Mutating a minibinder against L-2-amino-thiazoline-4-carboxylic acid hydrolase

The target is L-2-amino-thiazoline-4-carboxylic acid hydrolase from an unclassified Ketobacter, possibly just one domain of it.

Target sequence: MIHAWIFNRAVKRVLRPALPSHRIRKILDLTEAEYKKLPKSDRKETLGMSFIIATCQRNIAFYQSTLQSGISEQDAKLHIENINWEITQLLGSPMWHLSITRGLNSISRIYWIDKVLWGLLFTRPFERVFTSSDADLSFDVVTCPIQAYYKSQGHPDLCYHAACVQDYRLADRWHADFTRTQTLASGAKSCDFKFYVSKDQRV

The site is mostly helical, with nonpolar residues such as I2, L47, L90, L91, P94 and L98 alongside the charged R9, R109 and R173. A 77-residue minibinder meets it mainly through its second helix, the following loop and its third helix.

Starting binder: MRREELLRKARRIGRRLARFYRRLKRRFGGDTPRVFFELYLEFNVLVFDEFGDDIPEDEAAEIMSEVFRVFREEARR

Structure prediction before any mutation:
Amino acid sequence: MIHAWIFNRAVKRVLRPALPSHRIRKILDLTEAEYKKLPKSDRKETLGMSFIIATCQRNIAFYQSTLQSGISEQDAKLHIENINWEITQLLGSPMWHLSITRGLNSISRIYWIDKVLWGLLFTRPFERVFTSSDADLSFDVVTCPIQAYYKSQGHPDLCYHAACVQDYRLADRWHADFTRTQTLASGAKSCDFKFYVSKDQRV
Amino acid sequence: MRREELLRKARRIGRRLARFYRRLKRRFGGDTPRVFFELYLEFNVLVFDEFGDDIPEDEAAEIMSEVFRVFREEARR
Repeated sequence: MIHAWIFNRAVKRVLRPALPSHRIRKILDLTEAEYKKLPKSDRKETLGMSFIIATCQRNIAFYQSTLQSGISEQDAKLHIENINWEITQLLGSPMWHLSITRGLNSISRIYWIDKVLWGLLFTRPFERVFTSSDADLSFDVVTCPIQAYYKSQGHPDLCYHAACVQDYRLADRWHADFTRTQTLASGAKSCDFKFYVSKDQRV
Repeated sequence: MRREELLRKARRIGRRLARFYRRLKRRFGGDTPRVFFELYLEFNVLVFDEFGDDIPEDEAAEIMSEVFRVFREEARR
């Protein structure tokens, strides 16, 4: 419904510069057909988790459909990266702008949007532990359903393009430096998130 | 000029969001978690379609204030 519209809008925006409309339509049709073959979501999922898993499922369906359409594996992964950035911007940019109307300073804006996103989207079974560090926002993600889902579907390498890389771009949008030295996707026990608000924003 | 256009867009978003909220409340029987999640998604869609990600921060405060001012007024109907 609205999720499909969001995803298909992102696909069209990413593919339009590279492919003619009839090929994009074919890829969208194949993606929908492949998506419908995937197992239905857990009925006990939160609305945020259902949205996230549906995105993972559409990424897999899109990946398979683009390969069937003669698009290289490398290009398909790049498209997924850009598609999910479109979705991340859509879900994040309006909320970032909204934070300023609440009278929040730069550090408080980051805390607020983190709370919003983890309250609405990154719900259970996501798990994180806040950590003590020199960063303005610091936590370890110890359970990532996104990573687990891609692994379970035989596509462990899609997790980076679909999700992990987005964190760097999002931090840049928030005027923060982001570091992460390990990920669950690469076999570590956690993803170590550290956000450092840029010094010119620390008023 | 340009400021007036941005505020017209903001008011349009506020009205559309309020109408959508009223429809959701009717469909789901009140202010449920489902209503708020759908409203969150629709807010993001409406704002991103009108403005993309290119709102300067000094304009964002006024634009978003106008969206919610109109939303609150229209939602009371």

All structures and outcomes here come from a prediction model, and real binding may differ. Mutations are always in the binder, and each variant is compared with its parent, the best design so far.

1. After Y40F, N44W and E57D, the binder is expected to bind far more loosely. In the parent, Y40 hydrogen-bonds to the backbone of target L91, N44 rests against target L90, L91 and P94, and E57 reaches target W96 and R109. The mutations remove a hydroxyl, add bulk and shorten an acid. The variant has no reliable pose, so the cause cannot be traced, and the parent stays.

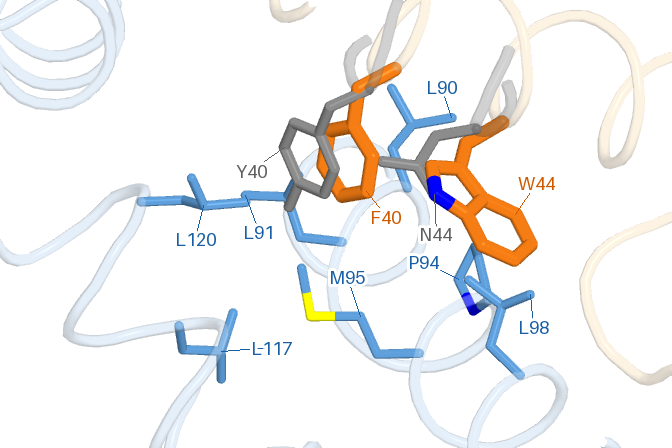
Y40F and N44W near target L90, L91, P94 and M95, with old side chains gray, new ones orange and target residues blue. The close-ups each come from a single predicted structure, whose polar contacts are dashed; the text counts only contacts that most of the models share.

2. Due to R34L, V47F and F68W, the predicted interaction is badly undermined. The original residues lie against target L47, P94 and L98, respectively. Larger rings at 47 and 68 might crowd these contacts, but the variant cannot be placed with confidence and no mutation is isolated. All three are dropped.

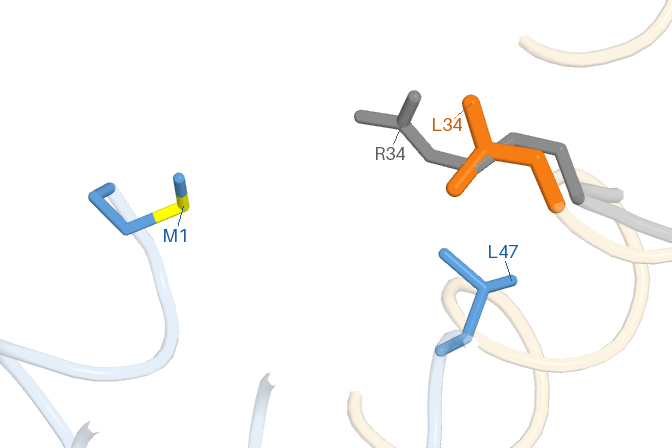
R34L with target M1 and L47.

3. Predicted binding after V45N: sharply reduced. Binder V45, on the second helix, nestles among target W5, I6 and L90, while the variant finds no dependable pose. An amide in this greasy patch would probably shed water without gaining hydrogen-bond partners, and asparagine is also a poor helix former. Valine stays.

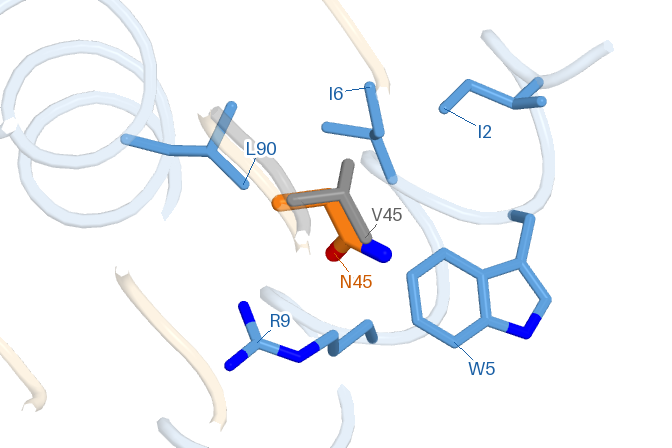
V45N amid target I2, W5, I6, R9 and L90.

4. Under Y40W, modelled binding is better. Tryptophan gives up the tyrosine's hydrogen bond to the backbone of target L91, but keeps the packing on L91, M95 and L120 and extends it to L117 and L121. Fuller coverage of this nonpolar pocket appears to be worth more than the lost bond. This variant becomes the parent.

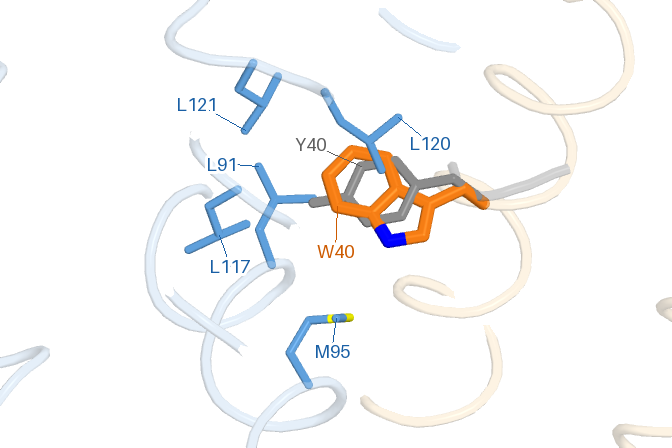
Y40W among target L91, M95, L117, L120 and L121.

5. F20K, D53N and M64D versus the parent in predicted binding: a large advantage to the parent. Binder F20 only grazes target I2, D53 in the loop forms a salt bridge with target R173, and M64 lies on target H97, L98 and T101. Putting charges in place of two nonpolar residues could be costly, as could neutralizing the acid. With no credible pose to separate these possibilities, the set is discarded.

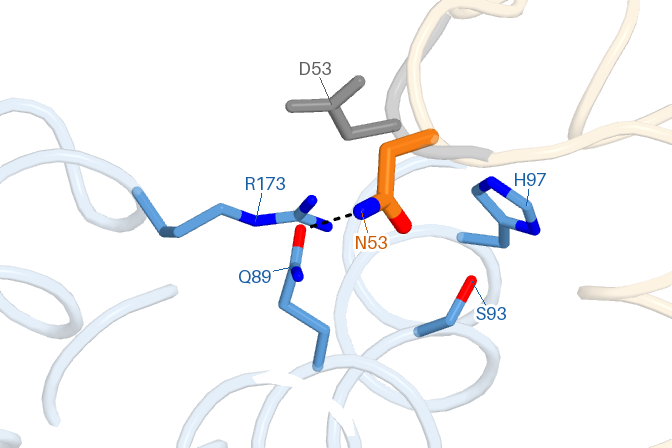
D53N near target Q89, S93, H97 and R173.

6. The next variant carries F43V, D53Y and A60Y, and is predicted to fall far short of the parent. Y53 trades target R173 for hydrogen bonds to R9, E86 and H97, and Y60 shifts from target I100 to H97 and L98. Meanwhile V43 loses the phenylalanine's contact with target L98, and binder W40 slips off target L117 and L121. The new polar contacts may not repay the lost packing. The parent is retained.

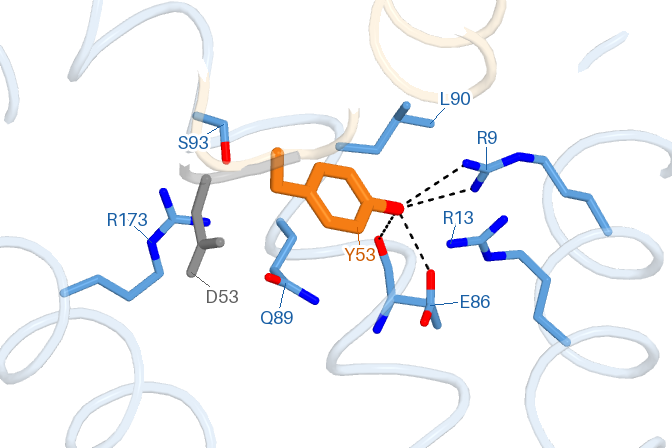
D53Y with target R9, E86, Q89 and R173.

7. After E42M, I55L and M64F, the binder is predicted to bind tighter. Each position keeps its target partners: I2 for M42, H97 for L55, and H97, L98 and T101 for F64. Binder F20 and E38 also settle against target I2. Methionine plausibly suits an isoleucine neighbor better than glutamate does, and phenylalanine offers a broad, flat face, but the credit belongs to the group. All three carry forward.

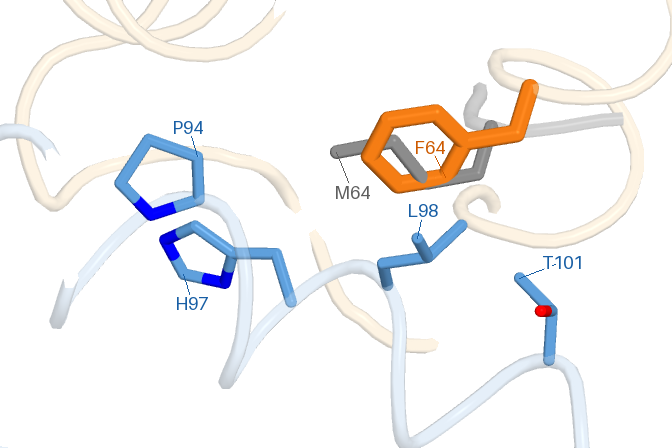
M64F against target P94, H97, L98 and T101.

8. Due to F48Y, the modelled interaction shifts too little to matter. The ring still lies on target Q89, L90, S93 and P94, and its new hydroxyl hydrogen-bonds to Q89. Such a bond may simply replace one made with water, and binder F43 and N44 lose some packing. The parent keeps F48.

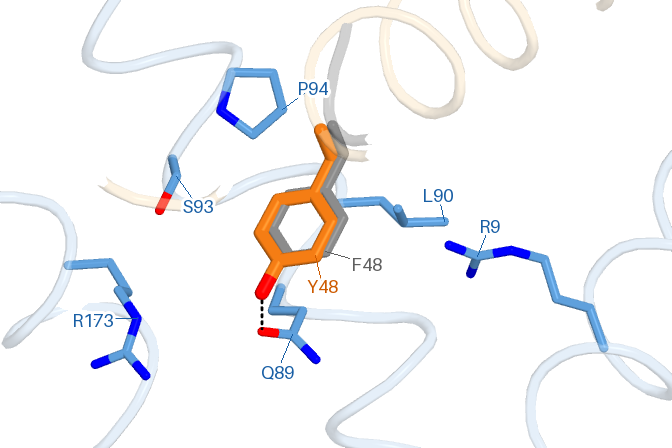
F48Y beside target Q89, L90, S93 and P94.

9. Predicted binding after W40I, L41K and F48E: greatly reduced. In the parent, W40 fills its leucine-rich pocket, L41 touches target I2, I6 and F51, and F48 covers target Q89, L90, S93 and P94. Shrinking the first and charging the others probably disrupts the nonpolar core, though the variant yields no trustworthy pose to confirm it. None is kept.

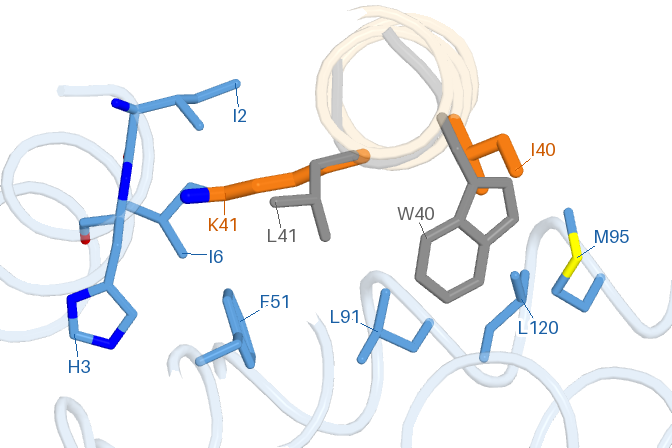
W40I and L41K, overlaid on the parent's pose, near target I2, I6, F51, L91, M95 and L120.

10. Under D53S, computed binding is essentially unaffected. Serine loses the salt bridge to target R173 and a hydrogen bond to S93, yet still touches R173, and its backbone bonds to target H97. The salt bridge thus seems dispensable, perhaps because water and ions weaken it. The parent is unchanged.

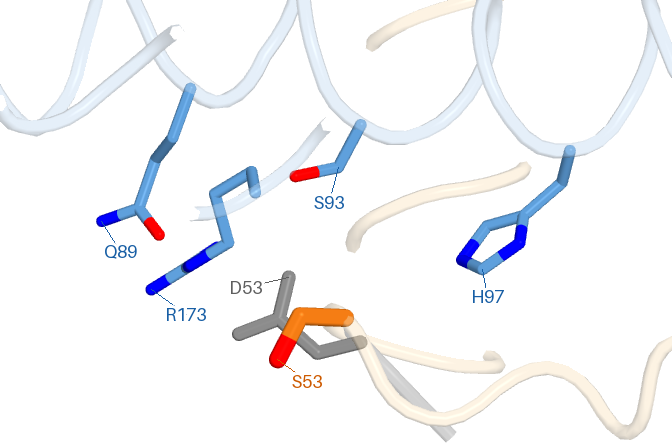
D53S with target Q89, S93, H97 and R173.

11. R22K, R27E and F64K versus the parent in predicted binding: roughly a tie. Positions 22 and 27, on the first helix, make little or no target contact. K64, however, abandons the packing on target H97, L98 and T101 and sits near the like-charged R102. The contacts do not explain why this is tolerated, but they caution against treating F64 as essential. The parent stands.

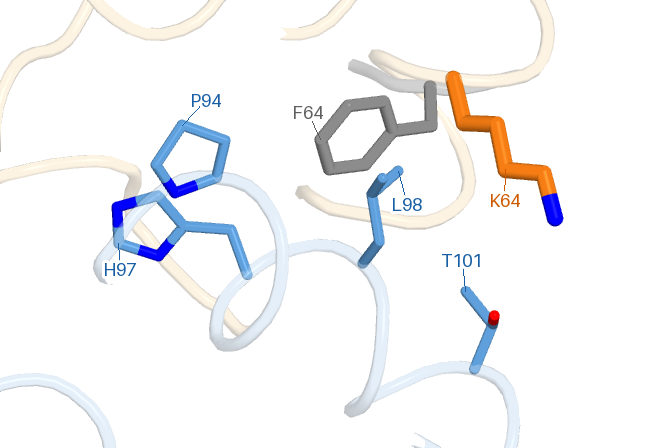
F64K near target P94, H97, L98 and T101.

12. This variant carries D53V and is expected to outperform the parent in binding. Valine gives up the salt bridge and the bond to target S93 while still packing on R173. Elsewhere, binder M42 reaches target W5, V45 touches target L90, and N44 hydrogen-bonds to the L90 backbone, though some other packing is lost. Since serine brought no gain, removing the charge seems insufficient; valine's nonpolar surface or its effect on loop shape may be what helps. This is the new parent.

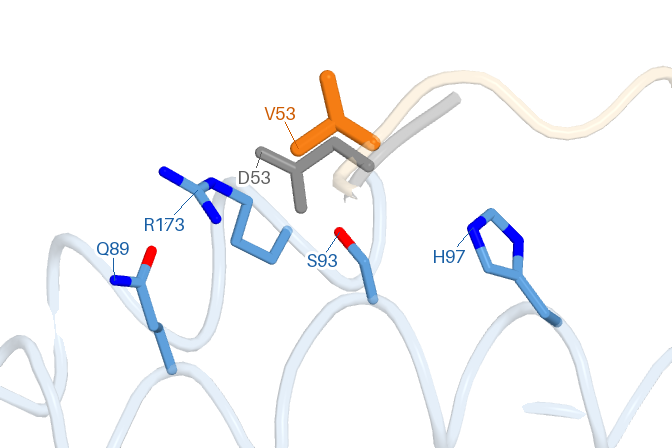
D53V with target Q89, S93, H97 and R173.

13. After A60S, the binder is expected to bind about as before. Serine, on the third helix, keeps alanine's contact with target I100 and adds a hydrogen bond to H97. The cost of stripping water from the hydroxyl may cancel that benefit. Alanine is retained.

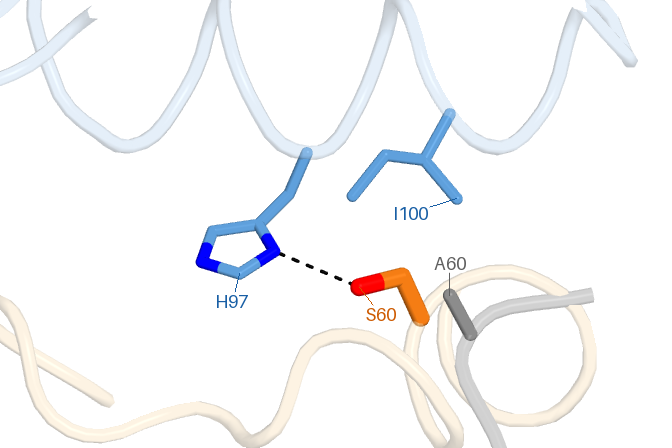
A60S beside target H97 and I100.

14. Due to S65N, the predicted interaction is scarcely disturbed. Neither residue makes lasting contact with the target, which probably explains the tolerance. Binder F37 and W40 lose touch with target L121 at no evident cost. The mutation is not adopted.

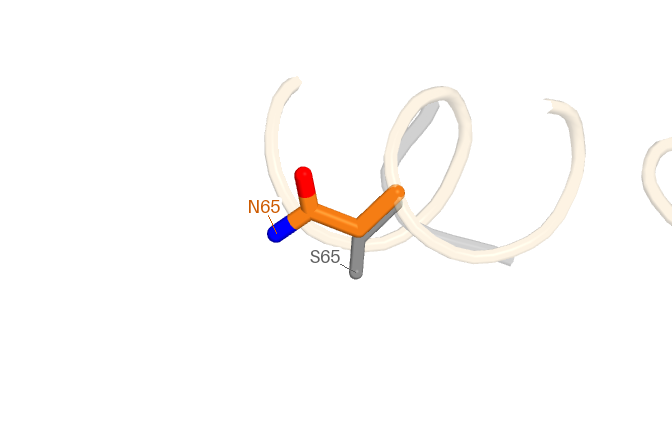
S65N, with no target residue close enough to be drawn.

15. Predicted binding after F20Y, F48Y and A60S: reduced. Y20 only brushes target I2, on which phenylalanine packed. Y48 hydrogen-bonds to target E86 and Q89 but leaves P94, and S60 again bonds to target H97. Binder W40 and L41 also lose target L117 and I6, respectively. F48Y and A60S were each neutral alone, the former in an earlier parent, so either F20Y or the combination may be responsible. The parent stays.

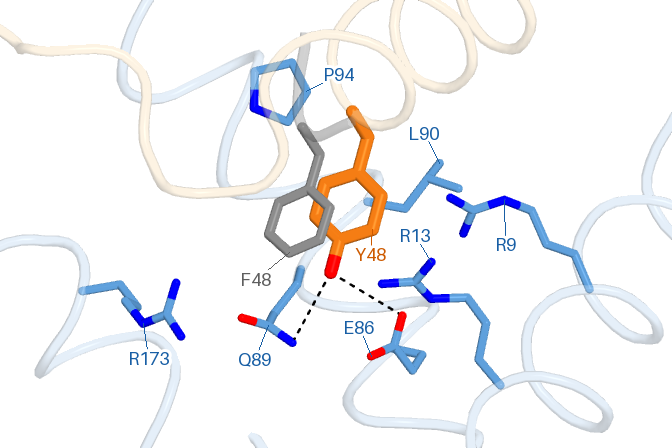
F48Y near target E86, Q89, L90 and P94.

The best design overall is variant 12, which combines Y40W, E42M, D53V, I55L and M64F. It has a confidently modelled interface and is predicted to bind far better than the starting binder.

Final binder: MRREELLRKARRIGRRLARFYRRLKRRFGGDTPRVFFELWLMFNVLVFDEFGVDLPEDEAAEIFSEVFRVFREEARR

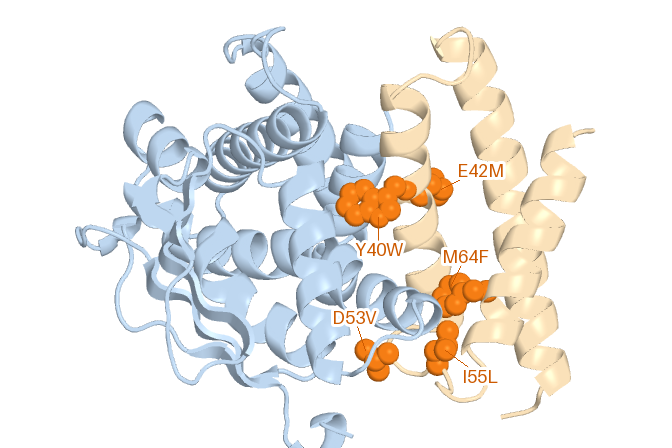
The whole final complex, with the target pale blue, the binder pale orange and side chains that differ from the start as orange spheres.

For this target, the predictions favor a nonpolar face along the binder's second helix. Tryptophan suits position 40, in the pocket formed by target L91, M95, L117, L120 and L121, and valine suits position 45, against target W5, I6 and L90. Binder F37, L41, F43, V47 and F48 complete that face, and position 48 also accepts tyrosine. In the loop, valine at 53 is preferred to aspartate or serine beside target R173. M42, L55 and F64 are favored as a set. Binder D49 and E57 retain salt bridges to target R9 and R109, though neither was tested alone.

The predictions argue against asparagine at 45 and, from combined mutations only, against shrinking W40 or F43 and putting charges at 41 and 48. They give little reason to add hydroxyls for the sake of a hydrogen bond: at 48 and 60, the extra bonds bring no expected gain in binding.